The target is a putative pterin-4-alpha-carbinolamine dehydratase from Gammaproteobacteria.

Target sequence: MMKLSEMTCEACQADAPQLTDEQLAEGLAQLSDWRCETIDDVQQLHRSFSFDDFAYAFIFVAQVAEIAMEHDHHPRILLEYGKVEVHWWTHKIKGLHQNDLVMAAKTDQLLDANE

Starting antibody Fv, numbered sequentially along each chain: VH: EVQLVESGGGLVQPGGSLRLSCAASGFELKYFGMHWVRQAPGKGLEWVAVVRTRRNKTNYADSVKGRFTISADTSKNTAYLQMNSLRAEDTAVYYCSREQLLFLLGGYYWGQGTLVTVSS VL: DIQMTQSPSSLSASVGDRVTITCRASQDIEKYLAWYQQKPGKAPKLLIYSSSNLQSGVPSRFSGSRSGTDFTLTISSLQPEDFATYYCQQLFLSSPLRTFGQGTKVEIK

Structure prediction before any mutation:
């Protein structure tokens, strides 16, 4: 099975099926620090990240924005002093798609590149 | 303005040691990945090592693992390359380099280099 | 480790010629590739970042392109000041290493 971080995002049609429970569980096995949560009736992948100061947190936000723009798939990002929360979901289908798993994995790679 | 100034190069015998310094100005080193790249006379560029200062994570080229140690002192805004057990093939100009914060803006900002000669 | 295979190792060309230099990555590195120019006794100078973006202050005769794992630097009309050695460098996000191609020496006839 290919690593999620090595995959690319695909075009997603509005009628694309959401991930099955099995597909989600398999993807989350590669994303141990991510949780699947339902927020406003939409399943989302969520992870919180901690940083020593606001500048480190902001740099991370800028890097998440950079990969989002590169892959044309965009998250919800919350920035606070020393803390960033990232949520991935696919708006067109109001739920989770393979793209969300891929982007969560690429988000995790940003920590390795900075650390 | 951003500047990287390497120092500490010189002539050393095989088996000897040198410590290179890279004094940074115009930016806070703690936010950047800092690299060393070397170039043997008449040869191409060879990446040597990186330190990523947030968690002090380091990586090395196979050719130098176990002999070289990269580090950073953010209080002095200076990166270092400790070179031990030097060999003739380590003779090169050593460049300090800064990697950009955004990966899609990639590429290095370079110092001017310092020459290390390993010779009997 | 990601290997970067650069070709040719050298070439000779006349002022005004179109020059093409290629690098091939041993695996997919997306667009994380930079091109540098280096003149004797000088540090490398960034020309192209993210495979195709021209660095500020670099003449528009330089361009970069990507097709899969194949990357190309093009000089559309060679000038006398373009005598130099050119290097590609991979900066792939998930790799801690930053490998270079072996270089291409461009000699002006």
């Amino acid at each position: 099975m290919m690593k999620l971080s090595e995959m690319t995002c695909e075009a997603c049609q509005a009628d694309a099926p959401q991930l099955t429970d099995e597909q989600l569980a398999e993807g989350l096995a590669q994303l141990s620090d991510w949780r699947c949560e339902t927020i406003d009736d939409v399943q989302q992948l969520h992870r919180s990240f901690s940083f020593d100061d606001f500048a480190y947190a902001f740099i991370f936000v800028a890097q998440v924005a950079e990969i989002a723009m590169e892959h044309d798939h965009h998250p919800r990002i919350l920035l606070e002093y020393g803390k960033v929360e990232v949520h991935w979901w696919t708006h067109k289908i109001k739920g989770l798609h393979q793209n969300d798993l891929v982007m969560a994995a690429k988000t995790d790679q940003l920590l390795d590149a900075n650390e | 303005e951003v500047q990287l100034v390497e120092s500490g190069g010189g002539l050393v015998q095989p088996g000897g040691s040198l410590r290179l310094s890279c004094a940074a100005s115009g930016f806070e080193l703690k936010y950047f990945g800092m690299h060393w790249v070397r170039q043997a006379p008449g040869k191409g560029l060879e990446w040597v090592a990186v330190v990523r200062t947030r968690r002090n994570k380091t990586n090395y080229a196979d050719s130098v693992k176990g002999r070289f140690t990269i580090s950073a002192d953010t209080s002095k805004n200076t990166a270092y390359l400790q070179m031990n057990s030097l060999r003739a093939e380590d003779t090169a100009v050593y460049y300090c380099s800064r990697e950009q914060l955004l990966f899609l803006l990639g590429g290095y900002y370079w110092g001017q280099g310092t020459l290390v000669t390993v010779s009997s | 480790d990601i290997q970067m295979t650069q070709s040719p190792s050298s070439l000779s060309a006349s002022v005004g010629d179109r020059v093409t230099i290629t690098c091939r990555a041993s695996q997919d590195i997306e667009k994380y590739l930079a091109w540098y120019q280096q003149k004797p006794g000088k540090a490398p100078k960034l020309l192209i970042y993210s495979s195709s973006n021209l660095q500020s202050g670099v003449p528009s005769r330089f361009s970069g392109s990507r097709s899969g794992t194949d990357f190309t630097l093009t000089i559309s009309s060679l000038q006398p000041e373009d005598f130099a050695t050119y290097y590609c460098q991979q900066l792939f996000l998930s790799s801690p290493l930053r490998t270079f191609g072996q270089g291409t020496k461009v000699e002006i006839k």

All structures and binding outcomes here come from computed predictions of the interface, not from measurements.

Trial 1 was heavy Y31W + heavy R52K. Y31, in CDR-H1, hydrogen-bonded to target D53 and lay against A55, Y56 and I59. R52, in CDR-H2, bonded to the backbone of target A113 and touched E115. Predicted binding was reduced. The complex could not be modelled reliably, so there were no new contacts to read. Tryptophan may have fitted the tyrosine's site poorly, but either edit could have been responsible.

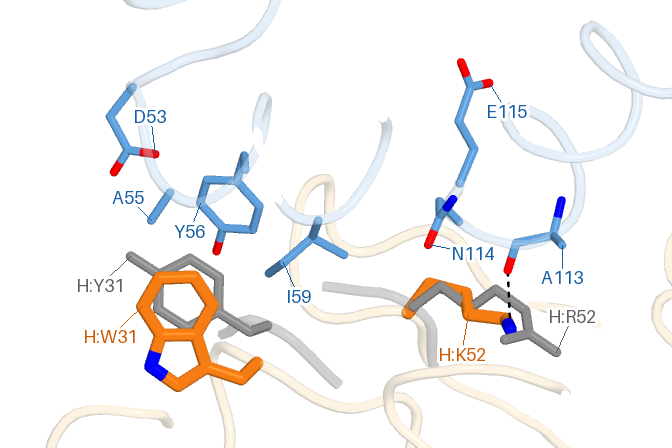
Heavy Y31W + heavy R52K near target D53, Y56, A113 and E115, with old side chains in gray, new ones in orange and target residues in blue. In every panel, a dashed line is a polar contact in that particular model; the text counts only contacts that most of the models share.

Trial 2 paired heavy R52K with light L93Y in CDR-L3, where the leucine touched target L110. Predicted affinity rose, and this became the baseline. K52 kept the arginine's contacts, Y93 spread across target I67, Q109 and L110, and light E30 gained a hydrogen bond to target H71. The ring's wider coverage of a largely nonpolar helical surface plausibly helped, though neither edit was tested alone. Lysine's acceptance here also pointed toward W31 as the trouble in trial 1.

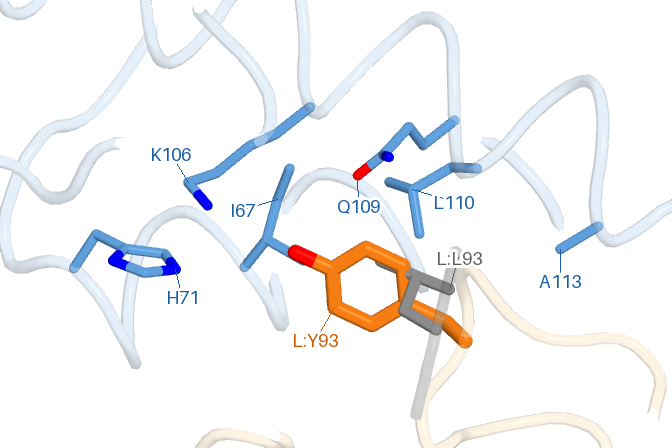
Light L93Y with target I67, Q109 and L110.

In trial 3, heavy Y31L + heavy L102A replaced the tyrosine at target D53 and a CDR-H3 leucine resting on target A62 and E66. The pair scored below the baseline. L31 reached only Y56, A102 made no consistent contact, and neighboring CDR-H3 backbone bonds to target Q63 and E66 disappeared. Smaller side chains probably gave up more than a new salt bridge from light K31 to target E66 could repay.

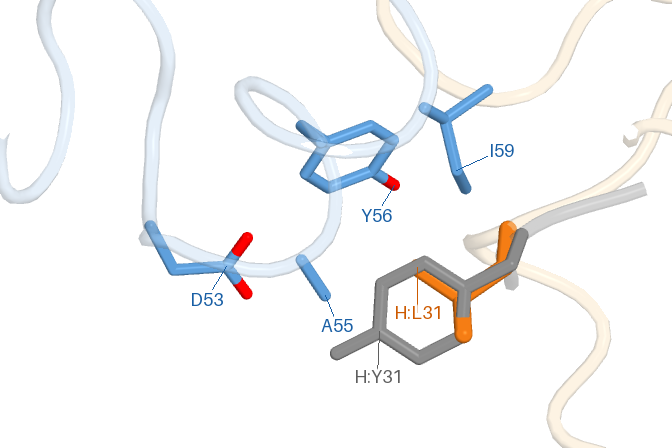
Heavy Y31L with target D53, A55, Y56 and I59.

Trial 4 was heavy R54L + heavy F103R. R54, in CDR-H2, bonded to the backbone of target S50, lay along F51 and Y56, and formed a salt bridge with E115. F103, in CDR-H3, touched target Q63 and L110, with a backbone bond to E66. Predicted affinity fell sharply, and no dependable binding geometry emerged. Leucine cannot make arginine's polar bonds, and a charge at 103 may have been unwelcome beside L110.

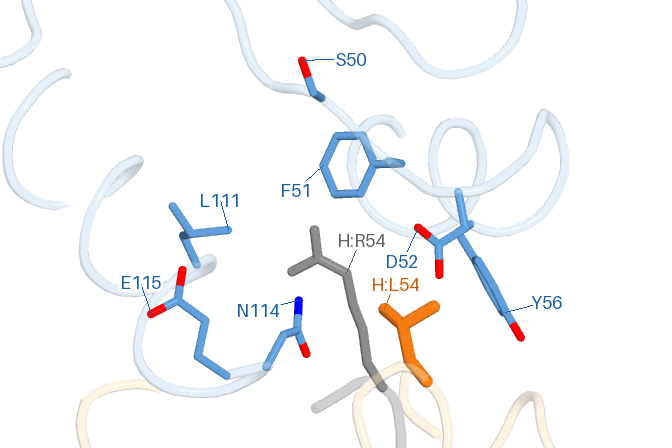
Heavy R54L with target S50, F51, Y56 and E115.

Trial 5, heavy R54A + heavy R55Y, changed the same arginine and its neighbor, which leaned on target E115. This was predicted to diminish binding greatly. Again the antibody's placement was uncertain. Losing R54 was common to both trials, which suggested that it mattered, although removing two positive charges near an acidic residue could also explain this result.

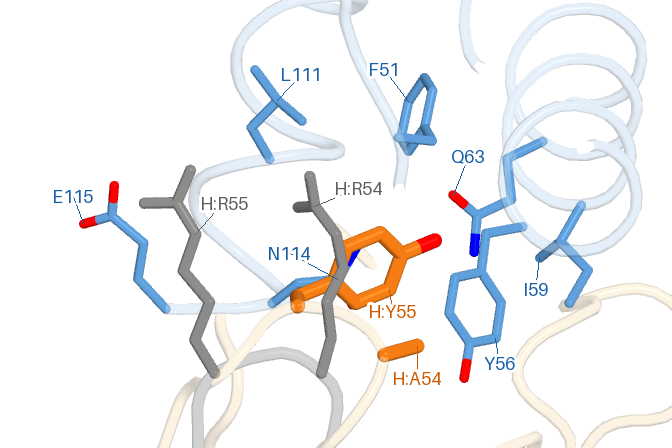
Heavy R54A + heavy R55Y with target F51, Y56 and E115.

Trial 6 combined heavy L104G + light S94Y. L104, in CDR-H3, met target E66 through both side-chain contact and a backbone hydrogen bond, while S94, in CDR-L3, touched target Q109. The design scored below the baseline. Glycine kept only the backbone bond. Y94 reached target K106 and Q109, but light Y93 lost Q109. A looser heavy loop or crowding in the light loop could have been the cause.

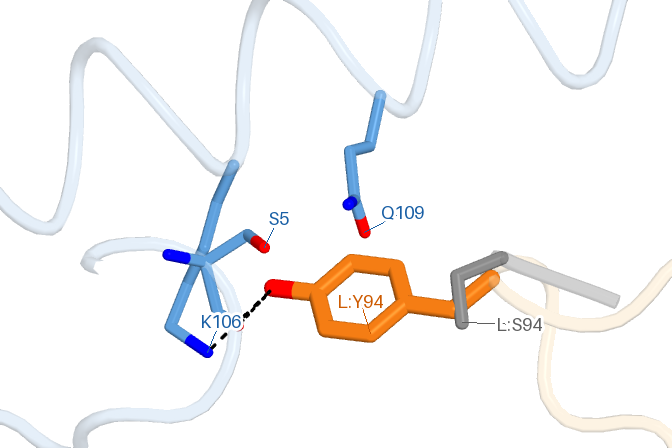
Light S94Y with target K106 and Q109.

For trial 7, heavy Y31N + heavy K57E replaced the ring over target A55, Y56 and I59 and a CDR-H2 lysine beside target E115. Predicted binding was heavily reduced, with no trustworthy model of the complex. Asparagine can hydrogen-bond but offers little nonpolar surface, and glutamate at 57 may have been repelled by E115.

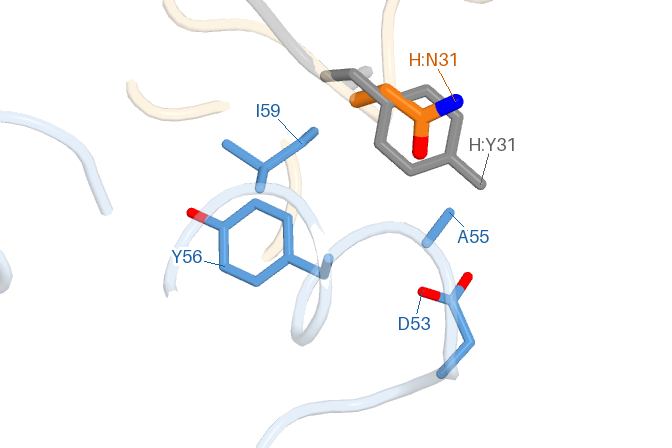
Heavy Y31N with target D53, A55, Y56 and I59.

Trial 8 was heavy K52L + light S94N. The lysine bonded to the backbone of target A113 and touched E115, and the serine touched target Q109. Predicted affinity fell. L52 only grazed A113 and E115, while N94 added a hydrogen bond to Q109 as light Y93 lost that residue. Position 52 probably needed a long hydrogen-bond donor, as both arginine and lysine are, though N94 may have shared the blame.

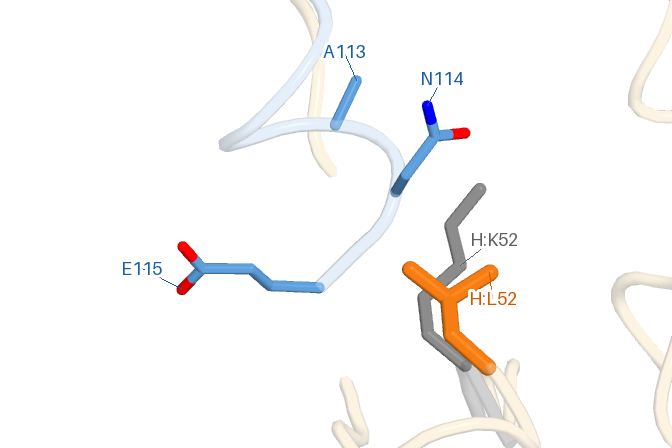
Heavy K52L with target A113, N114 and E115.

Trial 9 made a single edit, light S94K, at the serine next to target Q109. It was predicted to diminish binding. The new lysine sat close to target K106, making charge repulsion a likely reason. Light K31 and Y32 gained polar bonds to target E66, but other contacts were lost, including light E30's bond to target H71.

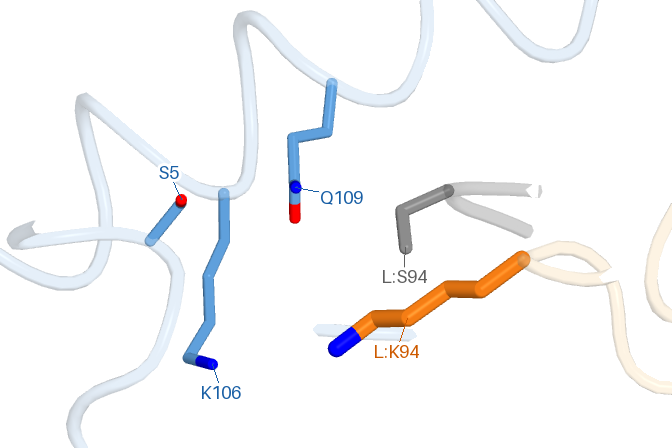
Light S94K with target K106 and Q109.

Trial 10 was light L91T + light S94A, both in CDR-L3. L91 had no regular contact with the target, and S94 touched target Q109. Predicted binding was improved, and both edits joined the baseline. T91 still made no regular contact and A94 merely brushed Q109, so the contacts did not explain the gain. A small residue at 94 fitted the pattern of tyrosine, asparagine and lysine faring poorly, but T91 could have acted through loop shape.

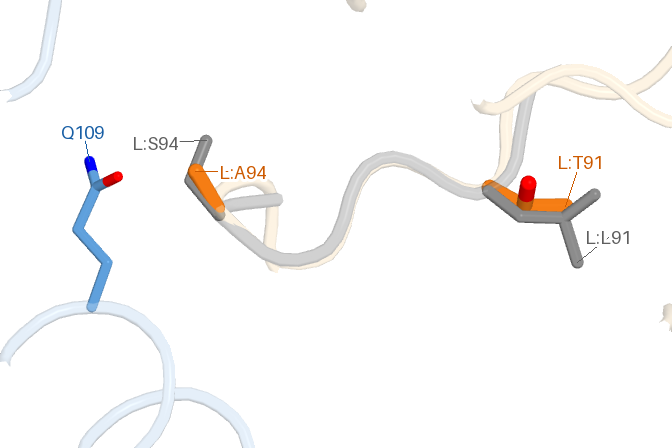
Light L91T + light S94A near target Q109.

In trial 11, light Y32F + light Y93F removed the hydroxyl from each tyrosine. Y32, in CDR-L1, had only skimmed target I67, while Y93 rested on I67 and L110. Predicted binding was essentially unchanged, so the baseline stayed. F32 had no consistent contact, and F93 covered target I67, Q109, L110 and A113. The ring at 93 seemed to matter more than its hydroxyl.

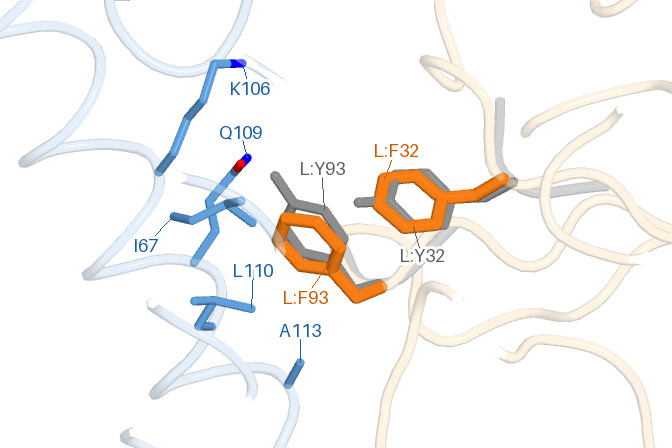
Light Y32F + light Y93F with target I67, Q109, L110 and A113.

Trial 12, light E30Y, replaced a CDR-L1 glutamate that formed a salt bridge with target K106. It was predicted to boost binding and was carried forward. Y30 hydrogen-bonded to K106 and laid its ring against target E70 and H71. CDR-H3 also shifted, bringing heavy L102 onto target F58 and I59, and heavy F103 onto A62 at the cost of its backbone bond to E66. Tyrosine likely helped by keeping a polar link, covering more surface and removing a negative charge near E70.

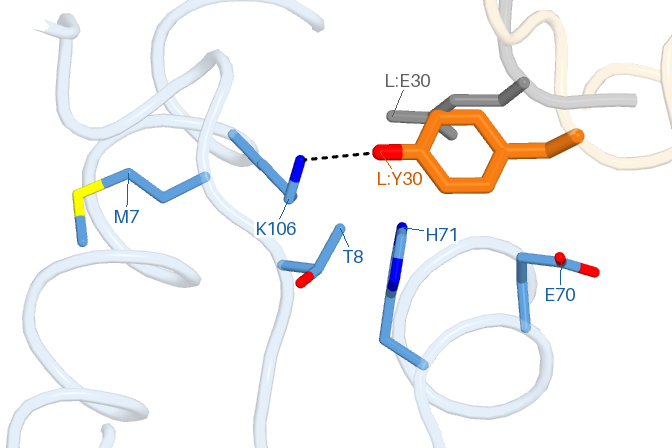
Light E30Y with target E70, H71 and K106.

Trial 13 was heavy R54K + light A94K. R54 still held the backbone of target S50 and lay along F51 and Y56, while A94 was at the fringe of target Q109. The result scored far below the baseline. K54 kept only Y56. K94 hydrogen-bonded to Q109 but again sat near target K106, and heavy L102 and F103 lost the contacts gained in trial 12. Lysine at 94 had already been unfavorable alone, yet the larger drop suggested that positive charge could not substitute for arginine's reach and flat bonding group at 54.

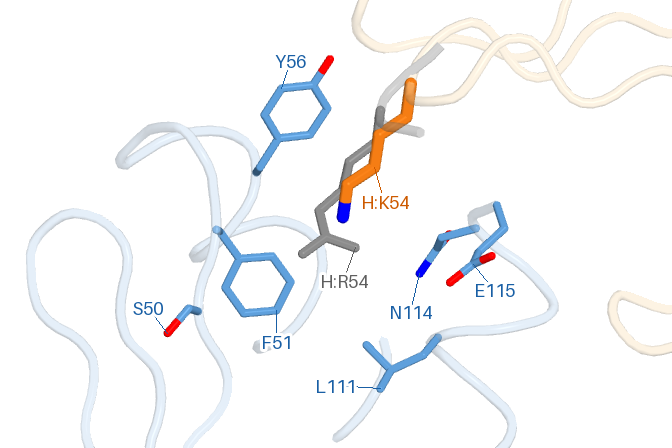
Heavy R54K with target S50, F51 and Y56.

Trial 14, heavy Y31A + heavy F103I, replaced the aromatic residues on the target's D53 to I59 stretch and on A62. Predicted affinity fell steeply. A31 hardly reached Y56, and heavy K30 and R54 lost their hold on it too. I103 turned up against target A113 and N114 instead. Y31 may have organized the contacts around Y56, though the change at 103 could also have contributed.

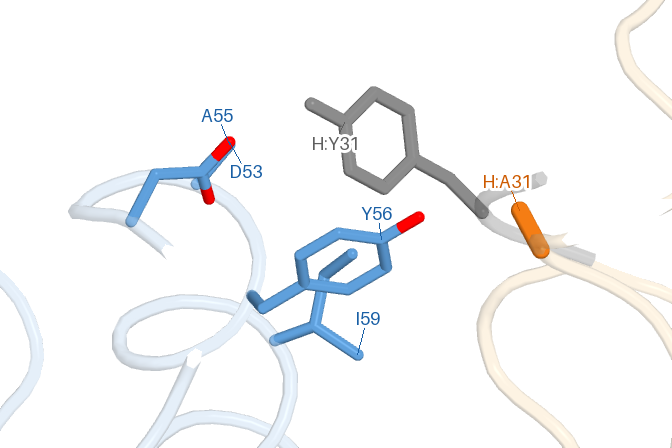
Heavy Y31A with target D53, A55, Y56 and I59.

Trial 15 was heavy L104F + light L97T. L104 by then nestled among target Q63, E66 and L110, while L97, in CDR-L3, had no stable target contact. Predicted binding was greatly reduced. F104 touched only E66, with a backbone bond to it, and T97 remained out of steady contact. Heavy L102 lost target F58 and I59, and heavy F103 left A62 for Q63 and E66. The larger ring may have displaced the loop, although an indirect effect of T97 was also possible.

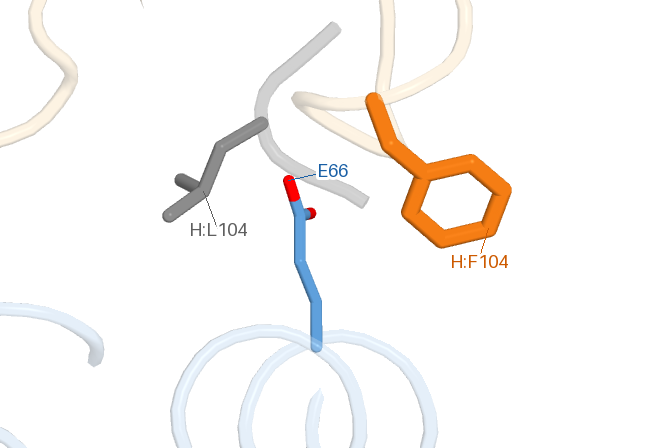
Heavy L104F with target E66, the old binder overlaid on the new pose.

The best design was that of trial 12, carrying heavy R52K + light E30Y + light L91T + light L93Y + light S94A. It scored far above the start, with a confidently predicted interface.

Final sequence: VH: EVQLVESGGGLVQPGGSLRLSCAASGFELKYFGMHWVRQAPGKGLEWVAVVKTRRNKTNYADSVKGRFTISADTSKNTAYLQMNSLRAEDTAVYYCSREQLLFLLGGYYWGQGTLVTVSS VL: DIQMTQSPSSLSASVGDRVTITCRASQDIYKYLAWYQQKPGKAPKLLIYSSSNLQSGVPSRFSGSRSGTDFTLTISSLQPEDFATYYCQQTFYASPLRTFGQGTKVEIK

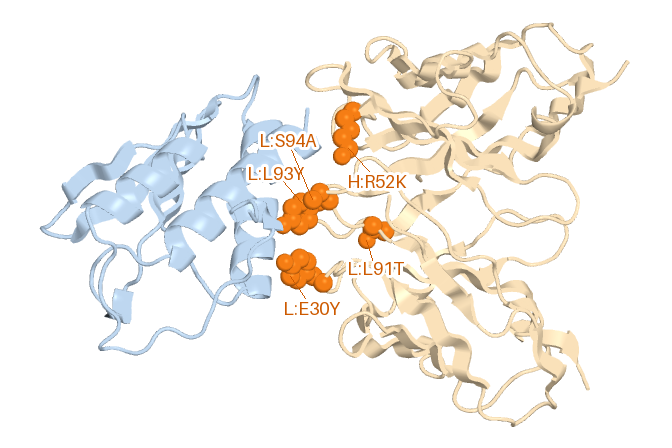
The whole final complex, with the target in pale blue, the binder in pale orange and side chains that differ from the start as orange spheres.

On the heavy chain, the predictions favored tyrosine at 31, bonding to target D53 while covering A55, Y56 and I59, and arginine at 54, reaching target S50, F51 and Y56. Every replacement at either position fared worse, though always alongside another edit. A long basic donor at 52 suited the backbone of target A113, with heavy R55 and K57 beside the acidic E115. Heavy L102, F103 and L104 supplied nonpolar bulk against the target helices, and designs with a smaller or larger residue at 104 both lost ground.

On the light chain, the predictions favored tyrosine at 30 against target E70, H71 and K106, an aromatic ring at 93 over target I67 and L110, and a small neutral residue at 94. Light K31 and framework R66 complemented target E66 and E70 with salt bridges. They argued against lysine at light 94 beside target K106 and, less directly, against bulk there, an acidic residue near target E115, or trimming the heavy-chain side chains around target Y56.